User: The target is an acyl carrier protein from Cellulomonas: MTAQDVTRHGPGTGPEEIRAVVLRYLARYVDDVAVLDRERLISDGWLDSLAAIGLVAHLERSFGLEVGDEDLELTNFDSLDAVTALVVRKLAG
The starting binder is a nanobody: QVQLVESGGGLVQAEGSLRLSCLVSGDSLSDHVMGWYRQAPGKQREFVARINLGGRTDYADSVRGRFTISKDNSKKTLYLQMGSLQPEDTAVYYCRLNPGDLYWGQGTQVTVSS

Folding the sequences together gives this model.
């Protein structure tokens, strides 16, 4: 155990860590990270509505947050960056 | 339970053509991003072509312009039309659906002779 192991605690909530959790879930639907970085997930045909519902459930479980009706807009879910930003926003209150 | 059966491989001369088929049973094609991959002896499996839910296609640079991926949802079949084949295209070709099983089937052998 090194001194740096003391700073390693449970899952962090910084943007990079949130992005990694979202990316890991999305990778089951698209096995090319470059696609997930560049493409509009729903608008460009990479996720369907069932996958999007699963993503919402995954975010709620992973981060202990609630995705309300006001959050269910295409612009919040149509890119990896947008999903990450939504989670950051929801965790800040 | 989803099953994938690749076919259509064979021996072909350089500059020749082949069409590979992947018959999918146990699921609908319309719910999956689908692709073809290949593995040559002694090499890692590599991406060849992909078709997404809306029909948009992507290709590895090494095959762009020579190969065409397509699907027929009513026949539950994914296709790879391969043209201008070269010896470096020799490999076992596999199809895959995402999301789906991570199991790789037997594939179909393509051998391109000079």
């Amino acid at each position: 155990m090194t001194a740096q192991d003391v700073t390693r605690h449970g899952p962090g909530t910084g943007p990079e860590e949130i992005r990694a959790v979202v990316l890991r879930y999305l990778a089951r639907y698209v096995d090319d990270v470059a696609v997930l970085d560049r493409e509009r997930l729903i608008s460009d045909g990479w996720l369907d509505s069932l996958a999007a519902i699963g993503l919402v459930a995954h975010l709620e479980r992973s981060f202990g947050l609630e995705v309300g009706d006001e959050d269910l807009e295409l612009t919040n879910f149509d890119s990896l960056d947008a999903v990450t930003a939504l989670v950051v926003r929801k965790l800040a209150g | 339970q989803v099953q994938l059966v690749e076919s259509g491989g064979g021996l072909v001369q350089a500059e020749g053509s082949l069409r590979l088929s992947c018959l999918v049973s146990g699921d609908s094609l319309s719910d999956h991003v689908m692709g073809w991959y290949r593995q040559a002896p002694g090499k890692q499996r590599e991406f060849v072509a992909r078709i997404n839910l809306g029909g948009r296609t992507d290709y590895a640079d090494s095959v762009r312009g020579r190969f065409t991926i397509s699907k027929d949802n009513s026949k539950k079949t994914l296709y790879l039309q391969m043209g201008s084949l070269q010896p470096e295209d020799t490999a076992v070709y596999y199809c895959r659906l995402n999301p789906g099983d991570l199991y790789w089937g037997q594939g179909t052998q393509v051998t391109v002779s000079s």
Where do they meet?

Expert: The binder's CDR2 lies against the target's G45–D48 loop, CDR3 meets target Y29, and acidic target residues flank the site. Nanobody numbering is sequential along the chain. All structures and outcomes here are model predictions, untested by experiment.

User: True or false: binder edit P99->G would favor binding over the starting baseline.

Expert: False; it is predicted to disfavor binding. In CDR3, P99 rests against target Y29, whereas the variant has no reliable pose. Glycine removes the ring and may loosen the loop.

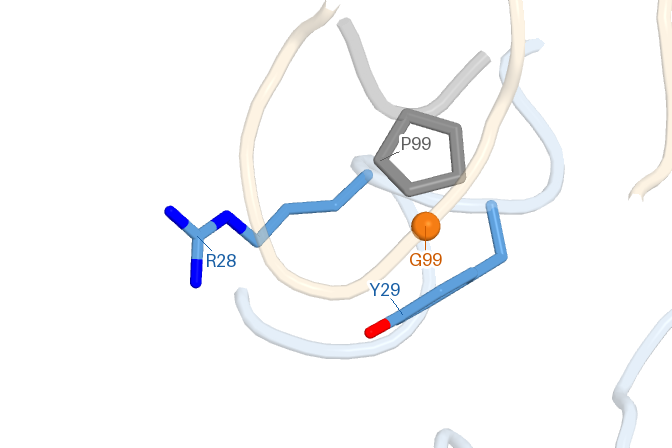
P99->G near target R28 and Y29, with the old side chain gray, the new orange and the target blue. These views use one predicted model apiece and draw its polar contacts as dashes; the text goes by what most predictions agree on, which may be fewer bonds.

User: Sort L53->T: stronger binder, weaker binder or no change?

Expert: Much weaker, by prediction. L53 in CDR2 nestles against target G45, W46, L47 and D48, with a backbone hydrogen bond to G45. The variant's placement is uncertain, but short, polar threonine probably covers this patch poorly.

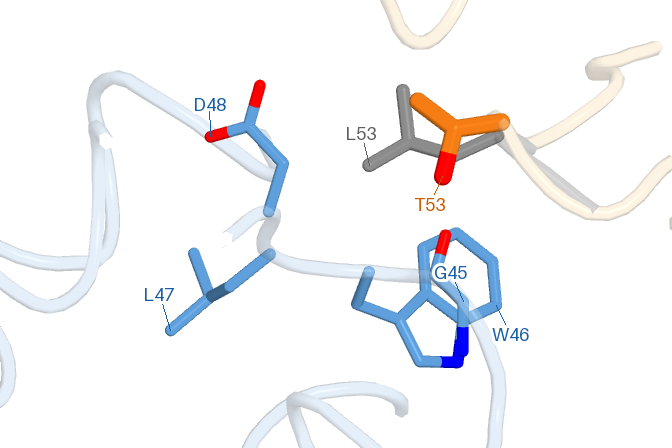
L53->T, overlaid on the earlier pose, beside target G45–D48.

User: With L53->I and P99->I, does the binder hold on as well as before?

Expert: No, it is predicted to hold less well. Both the G45–D48 and Y29 contacts on the target could suffer, but no dependable pose emerges and neither edit can be blamed alone.

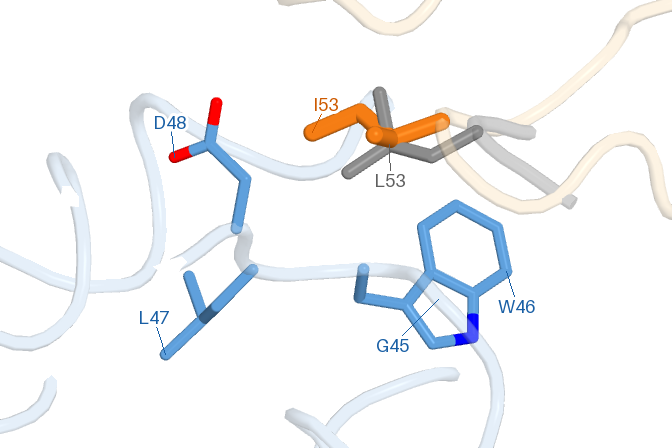
L53->I beside target G45–D48.

User: Rate L53->V as positive, negative or null for affinity.

Expert: Negative, the prediction says, again without a settled pose. Valine is hydrophobic but shorter and branched nearer the backbone, suggesting that leucine's shape matters too.

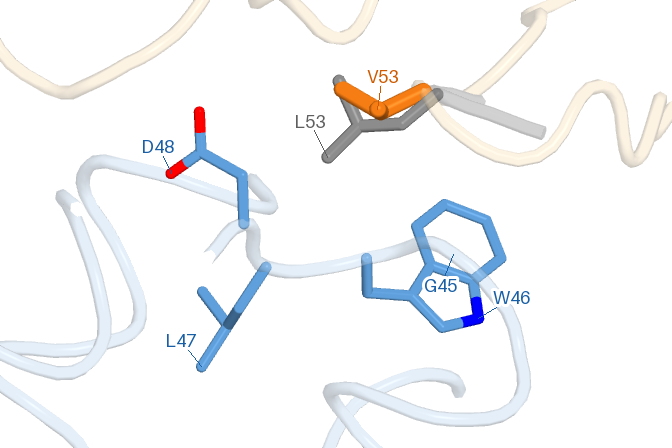
L53->V, overlaid on the earlier pose, beside target G45–D48.

User: Do V33->F and G54->H together reduce the hold?

Expert: Yes, the predicted hold falls sharply. V33 in CDR1 presses on target W46, and G54 in CDR2 grazes target G45. Either new ring might crowd the interface, though the pose is too uncertain to tell.

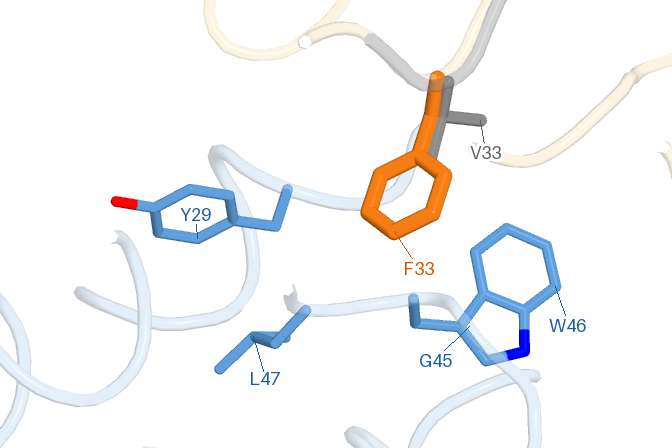
V33->F near target Y29, G45, W46 and L47.

User: True or false: R50->S would favor binding.

Expert: False; it is predicted to disfavor binding strongly. R50 in CDR2 lies against target W46 and forms a salt bridge with target D32. Serine lacks that reach and charge, which may be why the variant cannot be placed reliably.

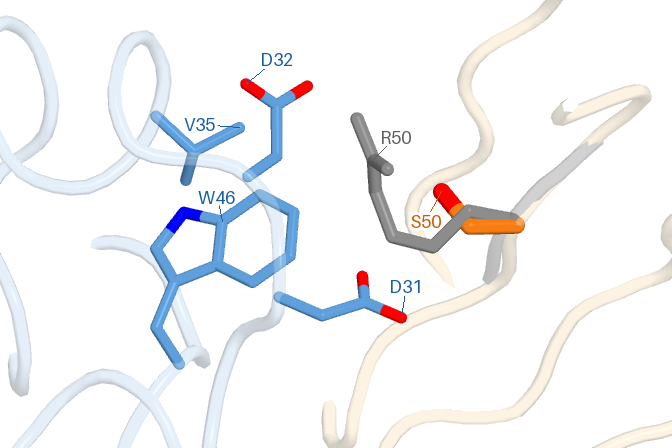
R50->S, overlaid on the earlier pose, near target D31, D32 and W46.

User: Where do V33->T and P99->R fall together: stronger, weaker or unchanged?

Expert: Weaker, as modelled. They put polar groups where nonpolar side chains meet target W46 and Y29. That may suit these aromatics poorly, but the pose is unresolved and the two effects are inseparable.

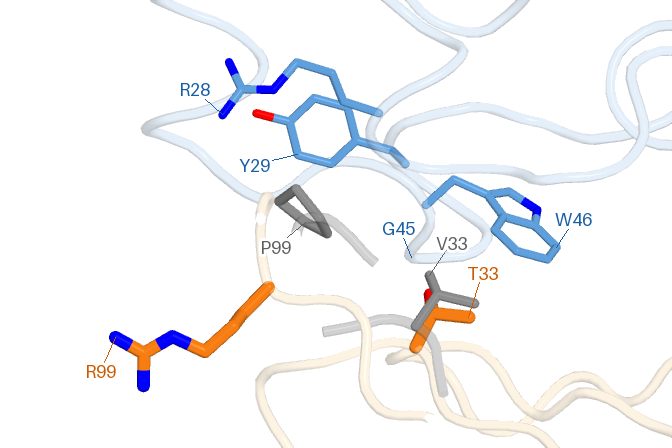
V33->T and P99->R near target R28, Y29, G45 and W46.

User: Does the D58->W variant hold on as well as the baseline?

Expert: No, its computed hold is far weaker. D58 in CDR2 has no consistent target contact and the variant has no trustworthy pose, so contacts leave this unexplained.

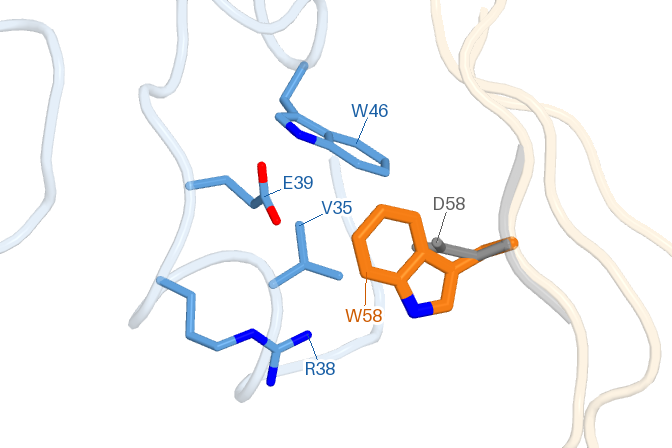
D58->W, overlaid on the earlier pose, near target V35, R38, E39 and W46.

User: How does R56->P rate for affinity?

Expert: Strongly negative, by prediction. R56 forms a salt bridge with target E39. The new pose is unclear, but proline cannot pair with that acid and may also distort CDR2.

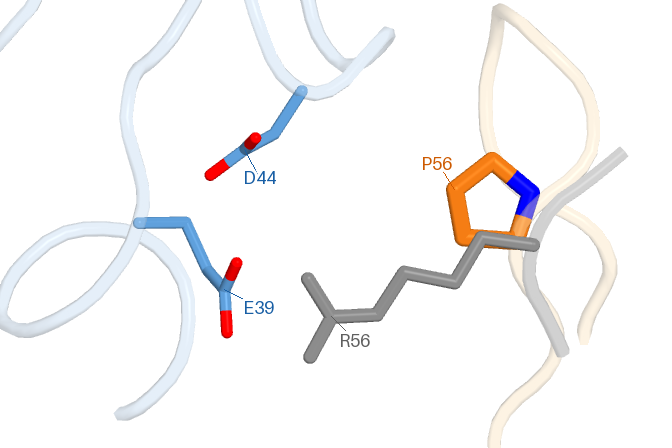
R56->P, overlaid on the earlier pose, near target E39 and D44.

User: Does G54->K reduce the hold?

Expert: No, the predicted hold becomes firmer. Where glycine only brushes target G45, lysine lies against it and hydrogen-bonds to the target's S43 backbone. A long, flexible donor seems to suit this loop. The edit joins the baseline.

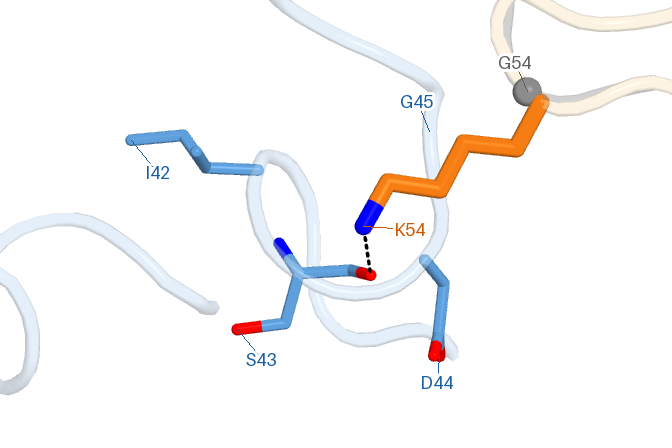
G54->K beside target I42, S43, D44 and G45.

User: True or false: D31->P would favor binding over this new baseline.

Expert: True, as predicted. The binder's D31, in CDR1, sits near target D48, placing two negative charges together. Proline makes only light contact there, so the gain plausibly comes from relieving repulsion. This edit is also kept.

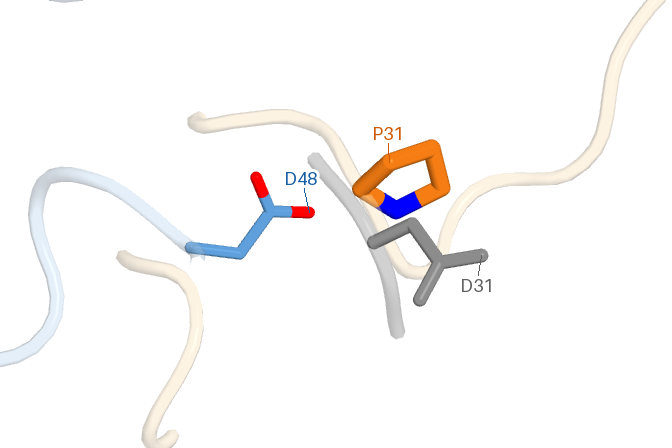
Binder D31->P near target D48.

User: Sort P99->I on its own: stronger, weaker or unchanged?

Expert: Much weaker, by prediction. Isoleucine only skims target Y29, where proline sits snugly, and binder L53 loses contact with target W46. Binder K54, R96 and N98 gain contacts with target D44, D31 and Y29 respectively, apparently without compensating. The baseline stands.

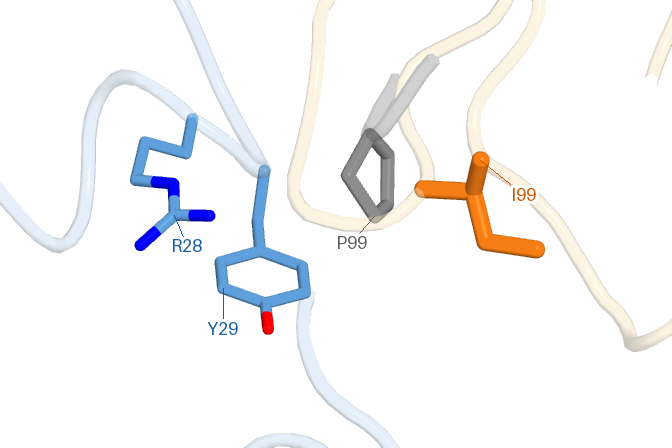
P99->I near target R28 and Y29.

User: With N98->G and P99->G together, does the binder hold on as well?

Expert: Yes, and it is predicted to hold even better. Both residues give up their packing on target Y29: G98 lightly skirts target A27–D31, and G99 makes a backbone hydrogen bond to target A27. Binder S30 now meets target Y29 and hydrogen-bonds to D48 and the A51 backbone, while binder R50 loses its bridge to target D32.

Paired glycines may let CDR3 settle differently. P99->G alone fares worse on the starting design, so context seems to matter, and neither edit earns sole credit. Both enter the baseline.

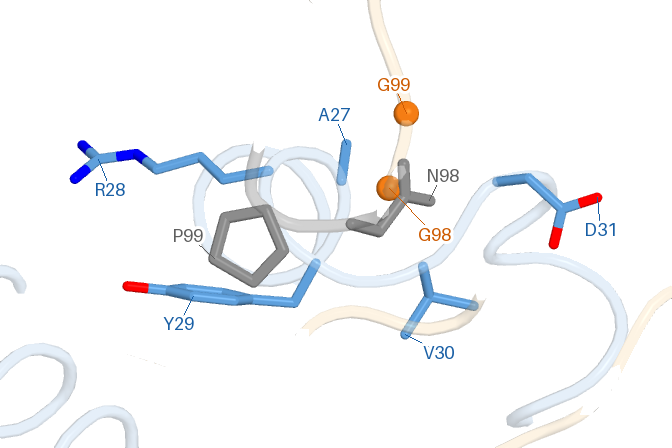
N98->G and P99->G beside target A27–D31.

User: Rate L102->Q for affinity.

Expert: Null, most likely, with little predicted change. Neither side chain at this CDR3 position keeps a steady target contact. The baseline retains leucine.

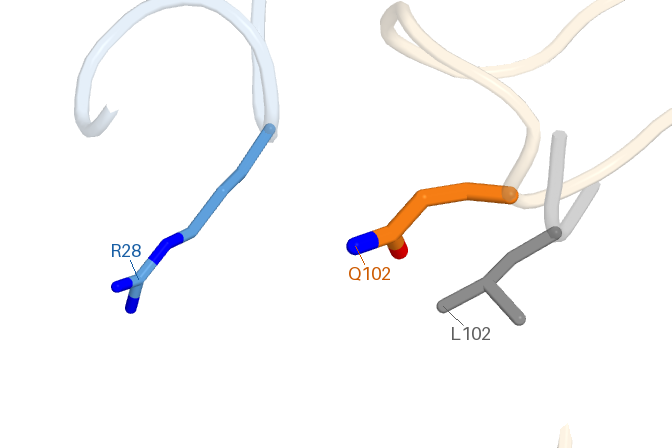
L102->Q with target R28.

User: Does L53->F reduce the hold?

Expert: Yes, the predicted hold is greatly reduced. Phenylalanine keeps leucine's contacts with target G45–D48, and binder G99 gains a backbone hydrogen bond to target R28. However, binder S30 loses its hydrogen bonds to target D48 and A51, and binder R96 loses one to the target's D31 backbone. The larger ring perhaps shifts the binder.

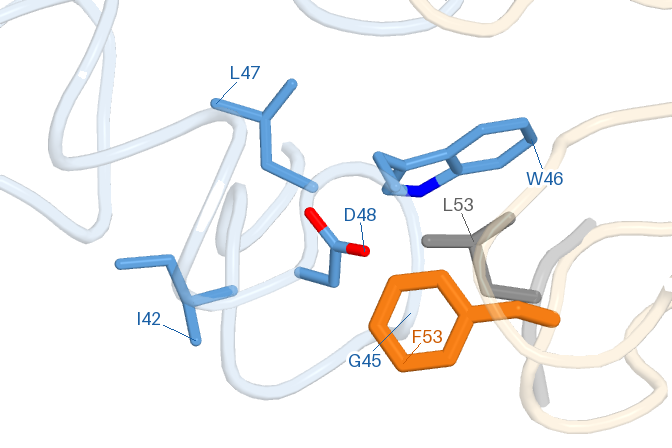
L53->F near target I42 and G45–D48.

User: True or false: R50->H with G99->W would favor binding.

Expert: False; the pair is predicted to disfavor binding strongly, with no reliable pose. R50 now bridges to target D31 and lies against W46, and G99 bonds to the target's A27 backbone. Shorter, mostly neutral histidine may lose the bridge, and tryptophan may obstruct the close approach; either could be responsible.

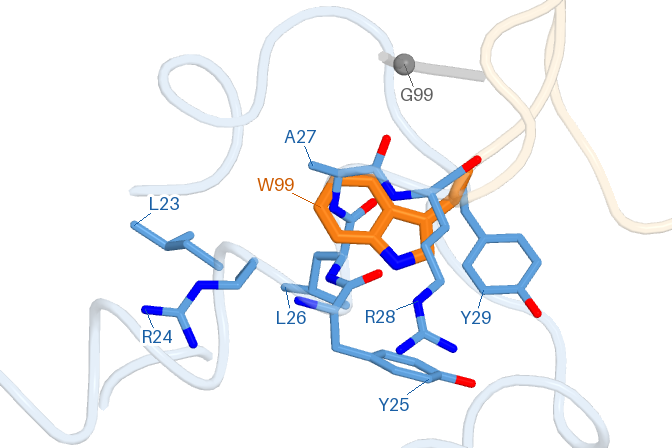
G99->W, overlaid on the earlier pose, near target L23–Y29.

User: Which design comes out best, and what does this target want?

Expert: The best carries D31->P, G54->K, N98->G and P99->G. Its predicted binding is far better than the start's, and its modelled interface is confident.
Its sequence is: QVQLVESGGGLVQAEGSLRLSCLVSGDSLSPHVMGWYRQAPGKQREFVARINLKGRTDYADSVRGRFTISKDNSKKTLYLQMGSLQPEDTAVYYCRLGGGDLYWGQGTQVTVSS

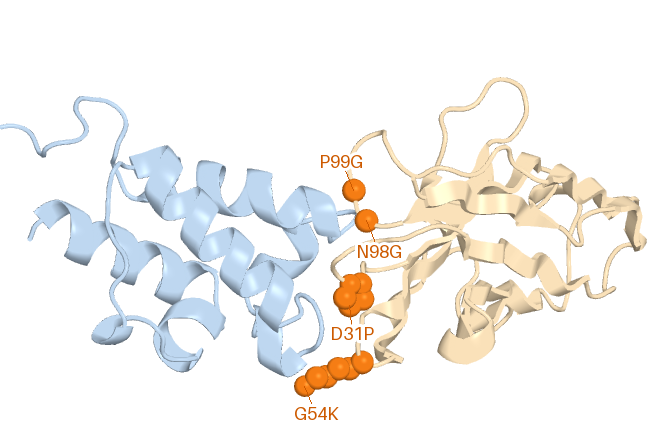
The final complex, target pale blue and binder pale orange, with changed side chains as orange spheres.

At the target's G45–D48 loop, the predictions favor leucine at binder position 53 over every smaller, differently branched or aromatic replacement tried. They favor lysine at 54, reaching the target's S43 backbone, and arginines at 50 and 56, pairing with target D31 and E39. Near target D48, they prefer uncharged proline to an acid at binder 31, and along target A27–D31 they favor glycines at binder 98 and 99 together.

Binder S30, H32, V33, Y37, N52 and R96 also carry the modelled interface, though none is edited alone. Small, nonpolar V33, against target Y29, V30 and W46, looks worth keeping. The predictions argue against removing the arginines at 50 and 56, adding tryptophan at 58, or placing bulky side chains at 99.